The target is an ATP-grasp domain-containing protein from the Terrabacteria group, and the sequence shown may be only one domain of it.

Target sequence: MSYKNTFILISEDSPVESAVIPMSRKEKATIASIEYELIYNNPYKYTQDDVQFQTYVIKNEIESDQLDELREQFFSKPKACFRASPLVKKYGWGIHYNEEGKVSIYEMNSRPYHQFLHSDETTILKGMRSKRK

Starting binder, a minibinder of 77 residues: HNSSSHDRIIRIKKRKIKRIIKKLAKAKNPEEREELLDELEDLIEEAIYEMTEDEAEELGLEEYFREVIEAAKKLNQ

Structure prediction before any mutation:
């Protein structure tokens, strides 16, 4: 189930003091870099499910004419929400869901990030921790 | 709470993770070690894509794998 009017803060144990653009040092794109490129370049175009499925397809280099069936299979098992995203856990990007459940990302310490955090009309969640408490 | 699902996730990724841990245990170059750790982090993020939210939060997978890496580093000293 996708959130609406919700802002996911960076995780409490995030290791960064400012947002970092996730980039691969290797020939293969990482989960973080794919999610970043999809969301940053397409603000409020995709739902969480859209981003997750496209990331899965890109990461696994899937070339199929049956993407609708693959999408159904992918979501036949419950998936973690973006509280588990490396963007909030390690890279300093908060994730906002609008009223349609479509997403955009915002740098920690930015004005929009601060505005969402203090909005009475926005549900606030925290990214998952990377380490045990 | 299905241990079969957890075991399946571990089994699918075990081969790739085992290979990286073996390379980490033998790596002497800090740059090589950093690259292998980056690759391992990406594998952990891939594994999370196959998990429910409860599994991802409860198991602390990232911390677990880092502990395994630390143990492997000590064996190589």
């Amino acid at each position: 189930m996708s959130y609406k009017n919700t802002f996911i803060l960076i995780s409490e144990d995030s290791p960064v003091e400012s947002a970092v653009i996730p980039m691969s040092r290797k020939e293969k794109a990482t989960i973080a870099s794919i999610e970043y490129e999809l969301i940053y370049n397409n603000p409020y175009k995709y739902t969480q499910d859209d981003v997750q499925f496209q990331t899965y397809v890109i990461k696994n280099e899937i070339e199929s004419d049956q993407l609708d069936e693959l999408r159904e299979q992918f979501f036949s098992k419950p998936k973690a929400c973006f509280r588990a995203s490396p963007l909030v856990k390690k890279y300093g990007w908060g994730i906002h869901y609008n009223e349609e459940g479509k997403v955009s990302i915002y740098e920690m310490n930015s004005r929009p990030y601060h505005q969402f955090l203090h909005s009475d009309e926005t549900t606030i969640l925290k990214g998952m921790r990377s380490k045990r408490k | 709470h299905n241990s079969s699902s957890h075991d399946r996730i571990i089994r699918i990724k075990k081969r790739k993770i085992k290979r990286i841990i073996k390379k980490l245990a033998k790596a002497k170059n800090p740059e090589e070690r950093e690259e292998l750790l980056d690759e391992l982090e990406d594998l952990i993020e891939e594994a999370i894509y196959e998990m429910t939210e409860d599994e991802a939060e409860e198991l602390g997978l990232e911390e677990y794998f880092r502990e395994v890496i630390e143990a492997a580093k000590k064996l190589n000293q």

Every structure and every binding outcome described here is computed by a model; none has been measured.

## Variant 1: positions 45 and 63

This variant combines two mutations, glutamate 45 to tyrosine and glutamate 63 to aspartate. In the starting binder, Glu45 sits on helix 2 and packs against the target's Ile31 and Pro86, while Glu63, on helix 4, lies against the target's Arg132. The pair is predicted to boost binding, and it becomes the current lead. The binder settles into a somewhat different pose, in which Tyr45 rests on the target's Pro86 and Lys89. Asp63 packs on Lys131, and its side chain hydrogen-bonds to the backbone of Arg132. An aromatic ring probably suits the proline better than a charged side chain does, but the two mutations arrive together and the gain can't be divided between them.

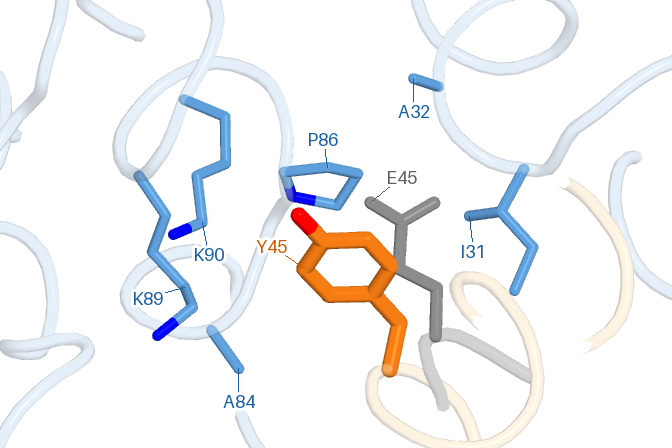
Glutamate 45 to tyrosine, with the old side chain in gray, the new one in orange and the target's Ile31, Ala32, Ala84, Pro86, Lys89 and Lys90 in blue. Each close-up shows one of several predicted models, with close polar atoms joined by dashes; only those that persist from model to model count as bonds in the text.

## Variant 2: position 60

The mutation is glycine 60 to lysine, in a loop of the binder. Gly60 has no side chain to offer and makes only marginal contact with the target's Arg132. With lysine here, the binder is predicted to bind worse than the current lead, which stays in place. Lys60 does gain contacts, packing on the target's Arg129, Lys131 and Arg132. All three are positively charged, as lysine is, so repulsion between like charges is the likely cost. More contact is not always better contact.

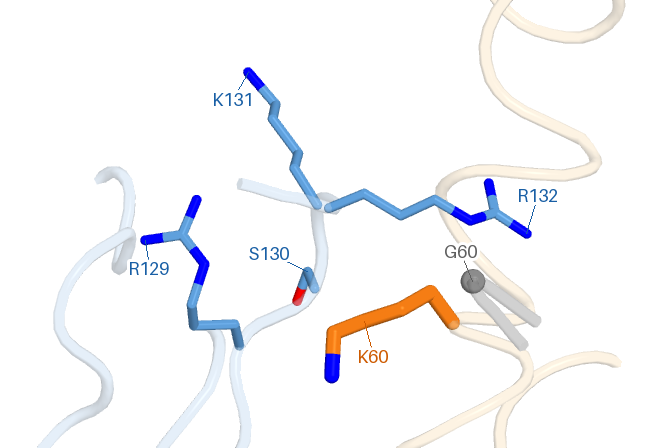
Glycine 60 to lysine, shown with the target's Arg129, Ser130, Lys131 and Arg132.

## Variant 3: position 35

Here the mutation is glutamate 35 to leucine, on helix 2. In the current lead, Glu35 lies near the target's Glu27, a residue of the same charge. Predicted binding is about the same, and the lead is kept. Leu35 packs on the target's Arg25 and Glu27, which removes the clash of charges. Elsewhere, though, the binder's Glu39 loses its salt bridge with the target's Lys28, and that loss may offset whatever leucine brings.

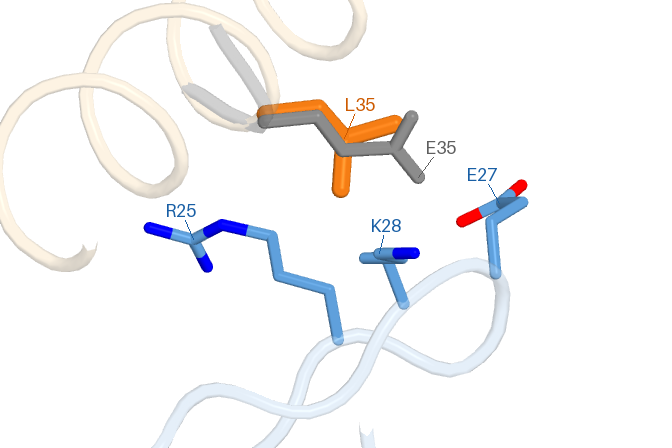
Glutamate 35 to leucine, shown with the target's Arg25, Glu27 and Lys28.

## Variant 4: positions 51 and 60

Methionine 51 to leucine is joined by glycine 60 to lysine, both in loops. Met51 is only loosely in touch with the target's Ala80, and Gly60 is just as loosely placed beside Arg132. Together the mutations are predicted to diminish binding, and the current lead stands. Leu51 forms a backbone-to-backbone hydrogen bond with the target's Ala80, while Lys60 again packs on Arg129, Lys131 and Arg132. Lysine 60 on its own is also predicted to bind worse, so the same crowding of positive charges may account for this result. What leucine 51 contributes remains unclear.

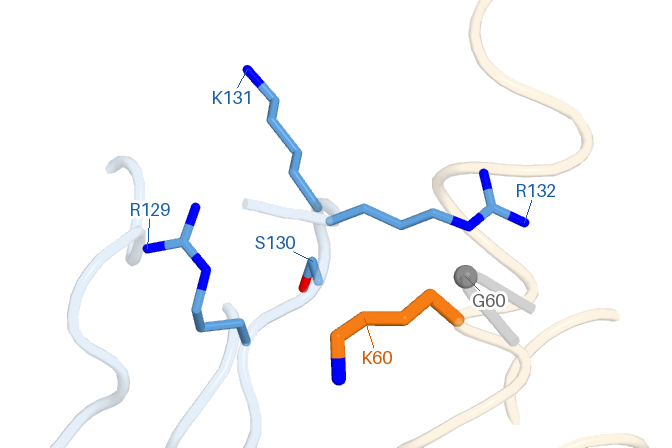
Glycine 60 to lysine, from the variant that also carries leucine 51, shown with the target's Arg129, Ser130, Lys131 and Arg132.

## Variant 5: position 34

The mutation is glutamate 34 to glutamine, on helix 2. Glu34 packs on the target's Arg25 and forms a salt bridge with it. Glutamine is nearly the same size but carries no charge. This variant is predicted to bind far worse, and the lead does not change. Gln34 still packs on Arg25, but the salt bridge is gone. Since size and contact are largely preserved, the missing negative charge is the likeliest cause. Other contacts fade too, including the salt bridge between the binder's Glu62 and the target's Lys90.

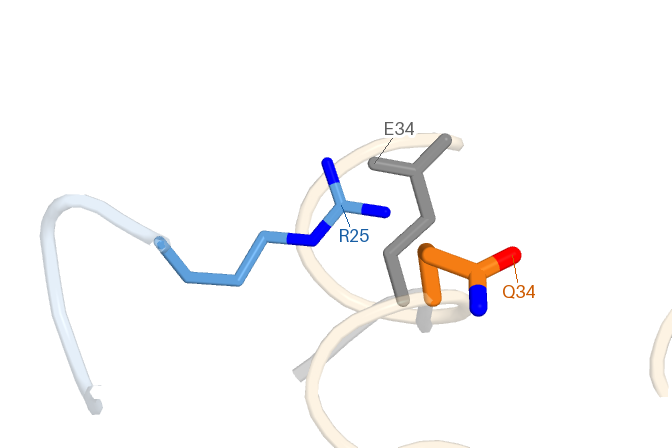
Glutamate 34 to glutamine, shown with the target's Arg25.

## Variant 6: positions 45 and 60

Two mutations are made, tyrosine 45 to asparagine and glycine 60 to alanine. Tyr45 packs on the target's Pro86 and Lys89; Gly60 makes only slight contact with Arg132. The variant is predicted to bind about as well as the current lead, which is retained. The pose shifts, Asn45 packs on the target's Ile31 and Pro86, and Ala60 has no lasting contact. The small, polar asparagine still reaches this patch, which may be why little is lost, though the two mutations could also be offsetting each other.

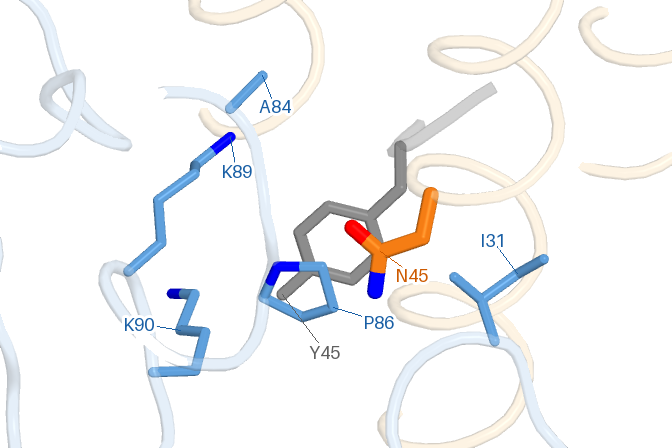
Tyrosine 45 to asparagine, shown with the target's Ile31, Ala84, Pro86, Lys89 and Lys90.

## Variant 7: position 39

The mutation is glutamate 39 to aspartate, on helix 2. Glu39 forms a salt bridge with the target's Lys28. Aspartate keeps the charge on a side chain one carbon shorter. Binding is predicted to diminish, and the current lead remains. Asp39 loses Lys28 and comes only marginally near Lys26, so the shorter reach is a plausible cause. The pose also moves: the binder's Glu34 lets go of the target's Arg25, while His6 picks up Tyr56.

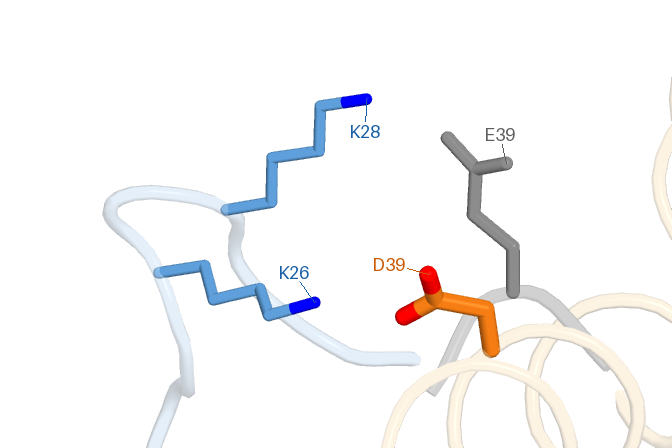
Glutamate 39 to aspartate, shown with the target's Lys26 and Lys28.

## Variant 8: positions 53 and 62

Glutamate 53 to proline, on helix 3, comes with glutamate 62 to lysine, on helix 4. Glu53 packs on the target's Ala80, Cys81, Arg83 and Met128, and its side chain hydrogen-bonds to the backbone of Cys81. Glu62 forms salt bridges with Lys89 and Lys90 and both packs on and hydrogen-bonds to Ser130. The double variant is predicted to bind far worse, leaving the lead as it was. The pose shifts, and neither new residue keeps a steady contact. Lysine 62 puts a positive charge where a negative one faced two lysines, a likely part of the problem, but the share due to proline 53 can't be isolated.

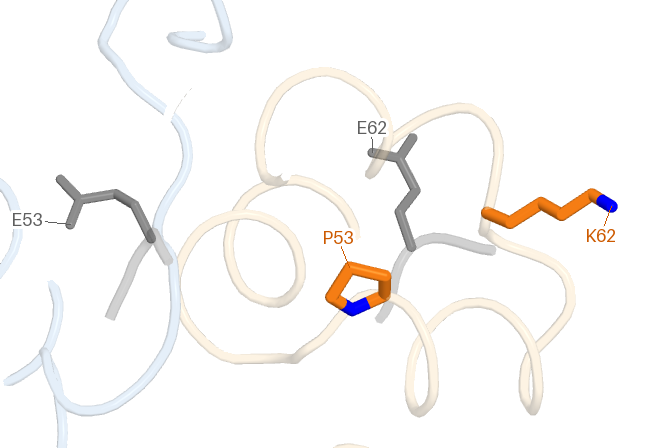
Glutamate 53 to proline and glutamate 62 to lysine, with the old binder laid onto the new pose and no target residue close enough to be drawn.

## Variant 9: position 42

The mutation is aspartate 42 to serine, on helix 2. Asp42 packs on the target's Thr30, Ile31 and Lys59, forms a salt bridge with Lys59, and hydrogen-bonds through its side chain to the backbone of Ile31. With serine, the binder is predicted to bind much worse, and the current lead holds. Ser42 keeps the hydrogen bond to the backbone of Ile31 but has no charge to pair with Lys59. The hydrogen bond alone seems not to be enough, which suggests that the charge matters here.

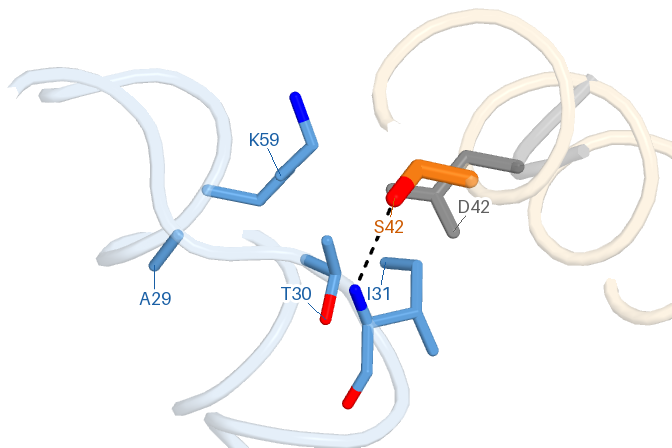
Aspartate 42 to serine, shown with the target's Ala29, Thr30, Ile31 and Lys59.

## Variant 10: positions 38 and 62

This variant brings aspartate 38 to asparagine together with glutamate 62 to glutamine. Asp38, on helix 2, packs on the target's Arg25 and Thr30 and forms a salt bridge with Arg25. Glu62 pairs with Lys89 and Lys90 and also contacts Ser130. The two mutations are predicted to diminish binding, so the lead is unchanged. Asn38 still packs on Arg25 and hydrogen-bonds to it through its own backbone; Gln62 holds on to Ser130, also through a backbone hydrogen bond. Both residues lose a negative charge that faced positive ones, which probably explains the drop, though not how much each contributes.

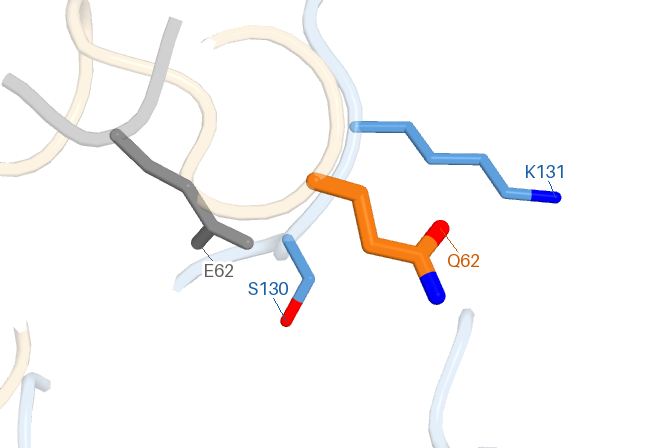
Glutamate 62 to glutamine, with the old binder laid onto the new pose, shown with the target's Ser130 and Lys131.

## Variant 11: positions 45 and 62

Tyrosine 45 to arginine is paired with glutamate 62 to lysine. Tyr45 packs on the target's Pro86 and Lys89, and Glu62 forms salt bridges with Lys89 and Lys90 and touches Ser130. The variant is predicted to bind far worse than the current lead, which stays. The model can't place this binder reliably on the target, so there are no new contacts to interpret. Two positive charges introduced near two target lysines are a reasonable suspect, without showing which matters more.

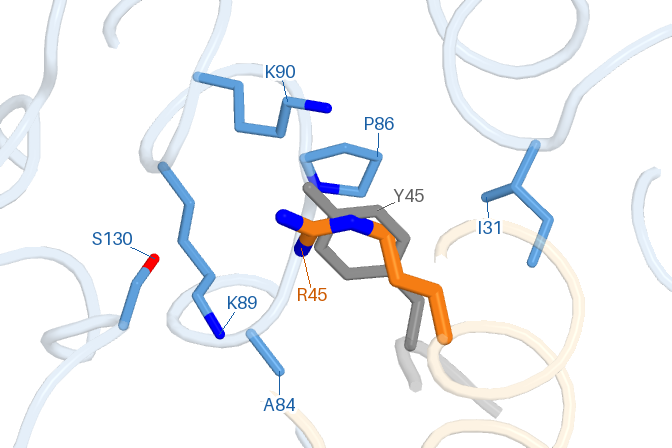
Tyrosine 45 to arginine, shown with the target's Ile31, Ala84, Pro86, Lys89, Lys90 and Ser130.

## Variant 12: positions 48 and 58

The mutations are isoleucine 48 to valine, on helix 2, and glutamate 58 to methionine, on helix 3. Ile48 packs on the target's Met128, while Glu58 only grazes Arg132. Binding is predicted to drop sharply, and the lead remains. Val48 loses Met128 and has only faint contact with Ala80 and Ala84; Met58 hydrogen-bonds to Arg132 through its backbone. Valine's smaller side chain may fill this greasy spot less well, but the loss of Glu58's charge near an arginine could contribute too.

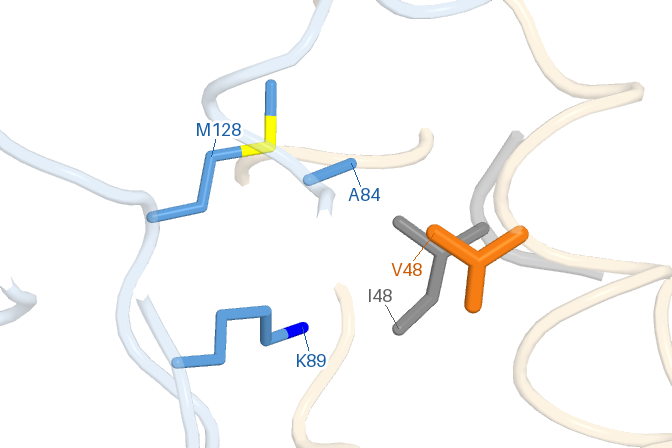
Isoleucine 48 to valine, shown with the target's Ala84, Lys89 and Met128.

## Variant 13: positions 35 and 42

Glutamate 35 to alanine is combined with aspartate 42 to serine. Glu35 sits near the like-charged Glu27 of the target, and Asp42 holds Lys59 by a salt bridge while contacting Thr30 and Ile31. The pair is predicted to bind far worse, and the current lead is kept. Ala35 has slight contact with Arg25, and Ser42 again retains only the hydrogen bond to the backbone of Ile31. Serine 42 alone is also predicted to bind far worse, so the lost charge there may be sufficient explanation. The effect of alanine 35 stays hidden.

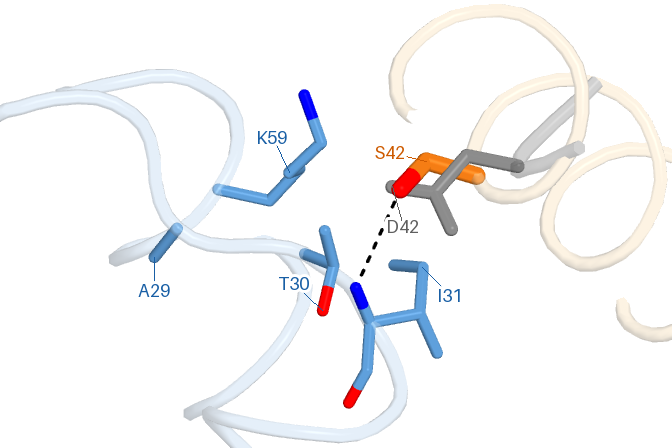
Aspartate 42 to serine, from the variant that also carries alanine 35, shown with the target's Ala29, Thr30, Ile31 and Lys59.

## Variant 14: positions 53 and 75

The two mutations are glutamate 53 to aspartate, on helix 3, and leucine 75 to glutamate, on helix 4. Glu53 packs on the target's Ala80, Cys81, Arg83 and Met128 and hydrogen-bonds to the backbone of Cys81. Leu75 has no steady contact with the target. Together they are predicted to boost binding, and this variant becomes the current lead. Asp53 keeps the hydrogen bond to Cys81 and still packs on Cys81 and Met128, but it gives up Ala80 and Arg83. Glu75 touches nothing on the target. Elsewhere, the binder's Tyr49 gains the target's Glu35, Ser85 and Pro86. These contacts don't clearly explain the improvement, and neither mutation can be given the credit.

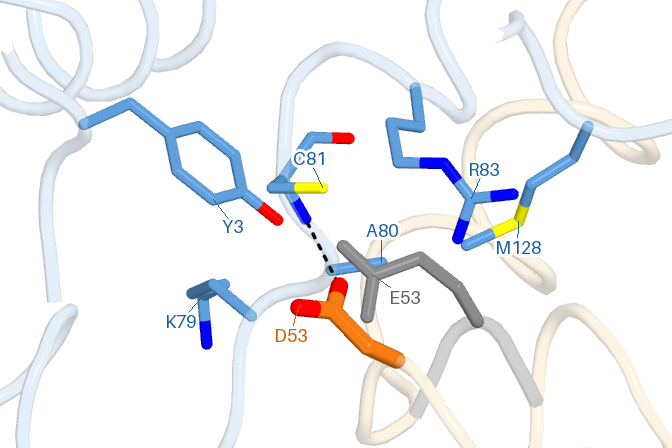
Glutamate 53 to aspartate, shown with the target's Tyr3, Lys79, Ala80, Cys81, Arg83 and Met128.

## Variant 15: position 45

The mutation is tyrosine 45 to isoleucine. In the current lead, Tyr45 packs on the target's Pro86 alone. Isoleucine is predicted to bind better, and the variant takes over as the current lead. Ile45 packs on both Ile31 and Pro86 of the target. A compact, greasy side chain likely suits these two nonpolar neighbors, and here the mutation stands alone, so the predicted gain belongs to it. Nearby, the binder's Glu46 also comes to rest on Ile31.

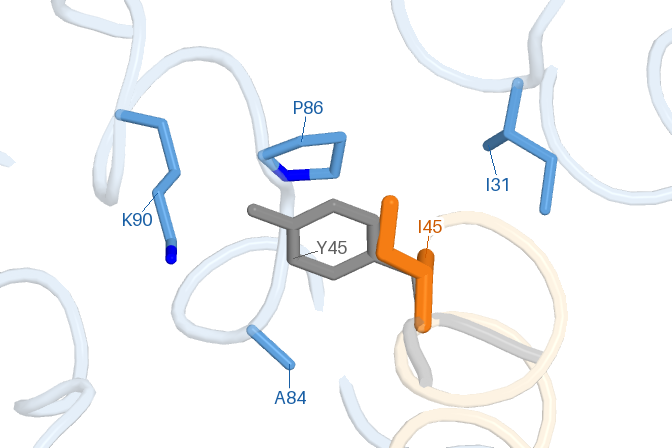
Tyrosine 45 to isoleucine, shown with the target's Ile31, Ala84, Pro86 and Lys90.

## Variant 16: position 49

The mutation is tyrosine 49 to leucine, on helix 2. Tyr49 packs on the target's Glu35, Ala80, Phe82, Ala84, Ser85 and Pro86, hydrogen-bonds to Glu35, and shares a backbone-to-backbone hydrogen bond with Ala80. The variant is predicted to bind far worse, and the lead is not replaced. Leu49 keeps the backbone bond to Ala80 but otherwise packs only on Lys79. Leucine is greasy, yet it lacks the aromatic ring and the hydroxyl group, and probably can't replace such a broad set of contacts.

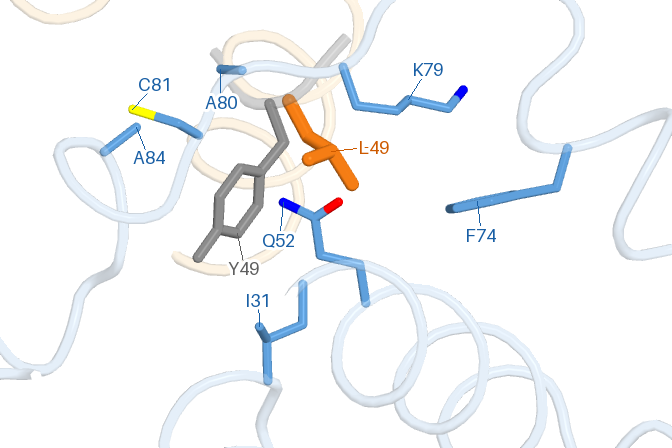
Tyrosine 49 to leucine, shown with the target's Ile31, Gln52, Phe74, Lys79, Ala80, Cys81 and Ala84.

## Variant 17: positions 35 and 38

Glutamate 35 to aspartate comes with aspartate 38 to arginine. Glu35 lies near the target's like-charged Glu27; Asp38 forms a salt bridge with Arg25 and packs on Thr30. The combination is predicted to bind much worse, and the current lead persists. Asp35 makes a salt bridge with Arg25. Arg38 packs on that same arginine and hydrogen-bonds through its side chain to the backbone of Met23. Placing arginine against arginine is the likely fault, although aspartate 35 is not tested separately.

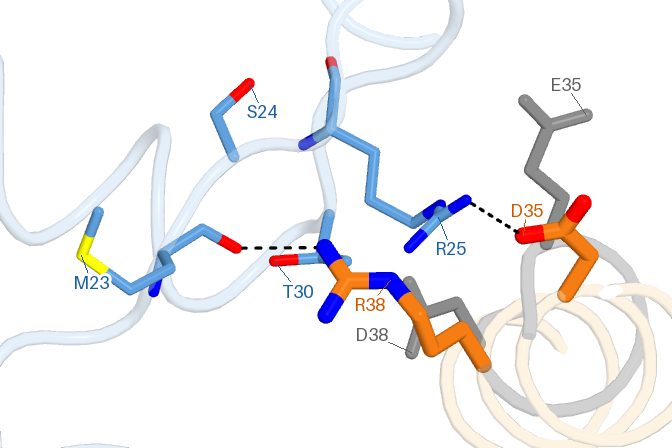
Glutamate 35 to aspartate and aspartate 38 to arginine, shown with the target's Met23, Ser24, Arg25 and Thr30.

## Variant 18: positions 58 and 59

The mutations are glutamate 58 to methionine and leucine 59 to isoleucine, neighbors on helix 3. Glu58 hydrogen-bonds to the target's Arg132 through its backbone, and Leu59 has slight contact with the same residue. The pair is predicted to diminish binding, so the lead stays. Met58 is left with marginal contact to Arg132, and Ile59 with marginal contact to Arg129. Losing a negative charge in this positive region may hurt, but the mutations can't be told apart.

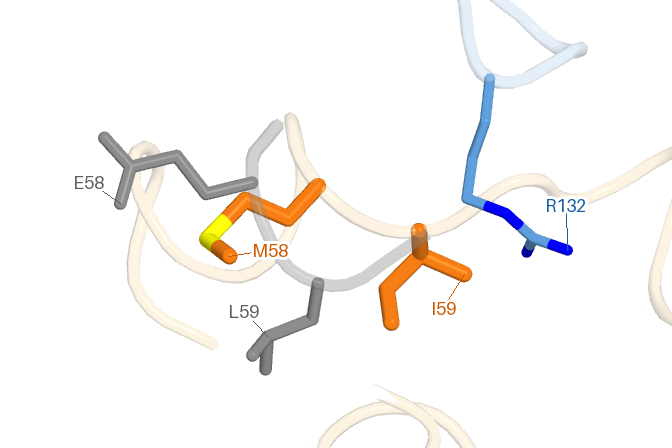
Glutamate 58 to methionine and leucine 59 to isoleucine, shown with the target's Arg132.

## Variant 19: positions 56 and 62

Alanine 56 to leucine, on helix 3, is joined by glutamate 62 to histidine, on helix 4. Ala56 packs on the target's Met128, while Glu62 forms salt bridges with Lys89 and Lys90 and packs on Ser130. The double variant is predicted to bind far worse, and the current lead is again kept. The pose shifts, and neither Leu56 nor His62 holds a steady contact. The loss of Glu62's negative charge and the greater bulk of leucine are both possible causes.

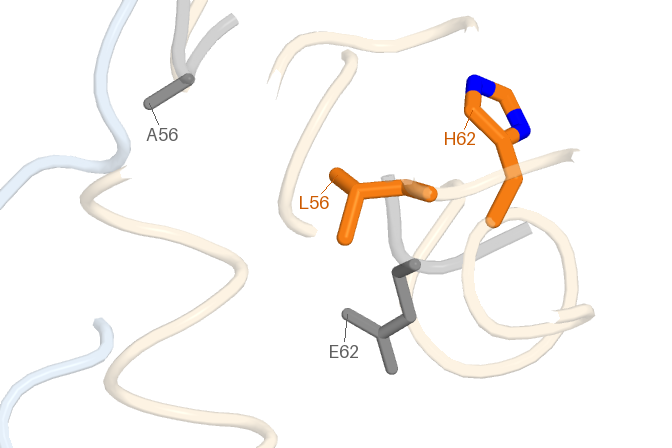
Alanine 56 to leucine and glutamate 62 to histidine, with the old binder laid onto the new pose and no target residue close enough to be drawn.

## The final design

The best design is the variant with isoleucine 45, which also carries aspartate 53, aspartate 63 and glutamate 75. It is predicted to bind far better than the starting binder.

Final binder sequence: HNSSSHDRIIRIKKRKIKRIIKKLAKAKNPEEREELLDELEDLIIEAIYEMTDDEAEELGLEDYFREVIEAAKKENQ

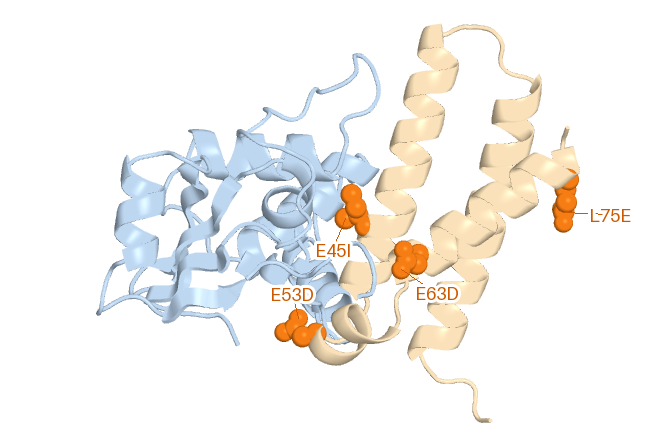
The whole final complex, with the target in pale blue, the binder in pale orange and the side chains that differ from the start as orange spheres.

## What this target wants from a binder

The predictions favor a negatively charged helix 2 with a few nonpolar anchors. Glu34 and Asp42 are the clearest charged positions: removing either charge alone is predicted to cost a great deal, at the target's Arg25 and Lys59 respectively. Asp38 also faces Arg25, and both of its replacements fare worse, though always alongside another mutation. At position 39, glutamate is favored over the shorter aspartate. Position 35 is more forgiving, since leucine there changes little.

Among the anchors, position 49 calls for tyrosine, and leucine is a poor substitute. Position 45 favors isoleucine against the target's Ile31 and Pro86; tyrosine and asparagine are tolerated, while arginine fails only in company with lysine 62. Isoleucine 48 and alanine 56 look worth keeping, on less certain evidence.

On helices 3 and 4, Glu62 faces Lys89 and Lys90, and every variant that replaces it is predicted to bind worse, though never as a single mutation. Glu58 also seems best left alone, with the same caution. Aspartate suits positions 53 and 63 in the variants that improve, but its own share is unproven. Above all, the predictions advise against adding positive charge near the target's many lysines and arginines; lysine 60 shows this most plainly, making new contacts and still binding worse in the model.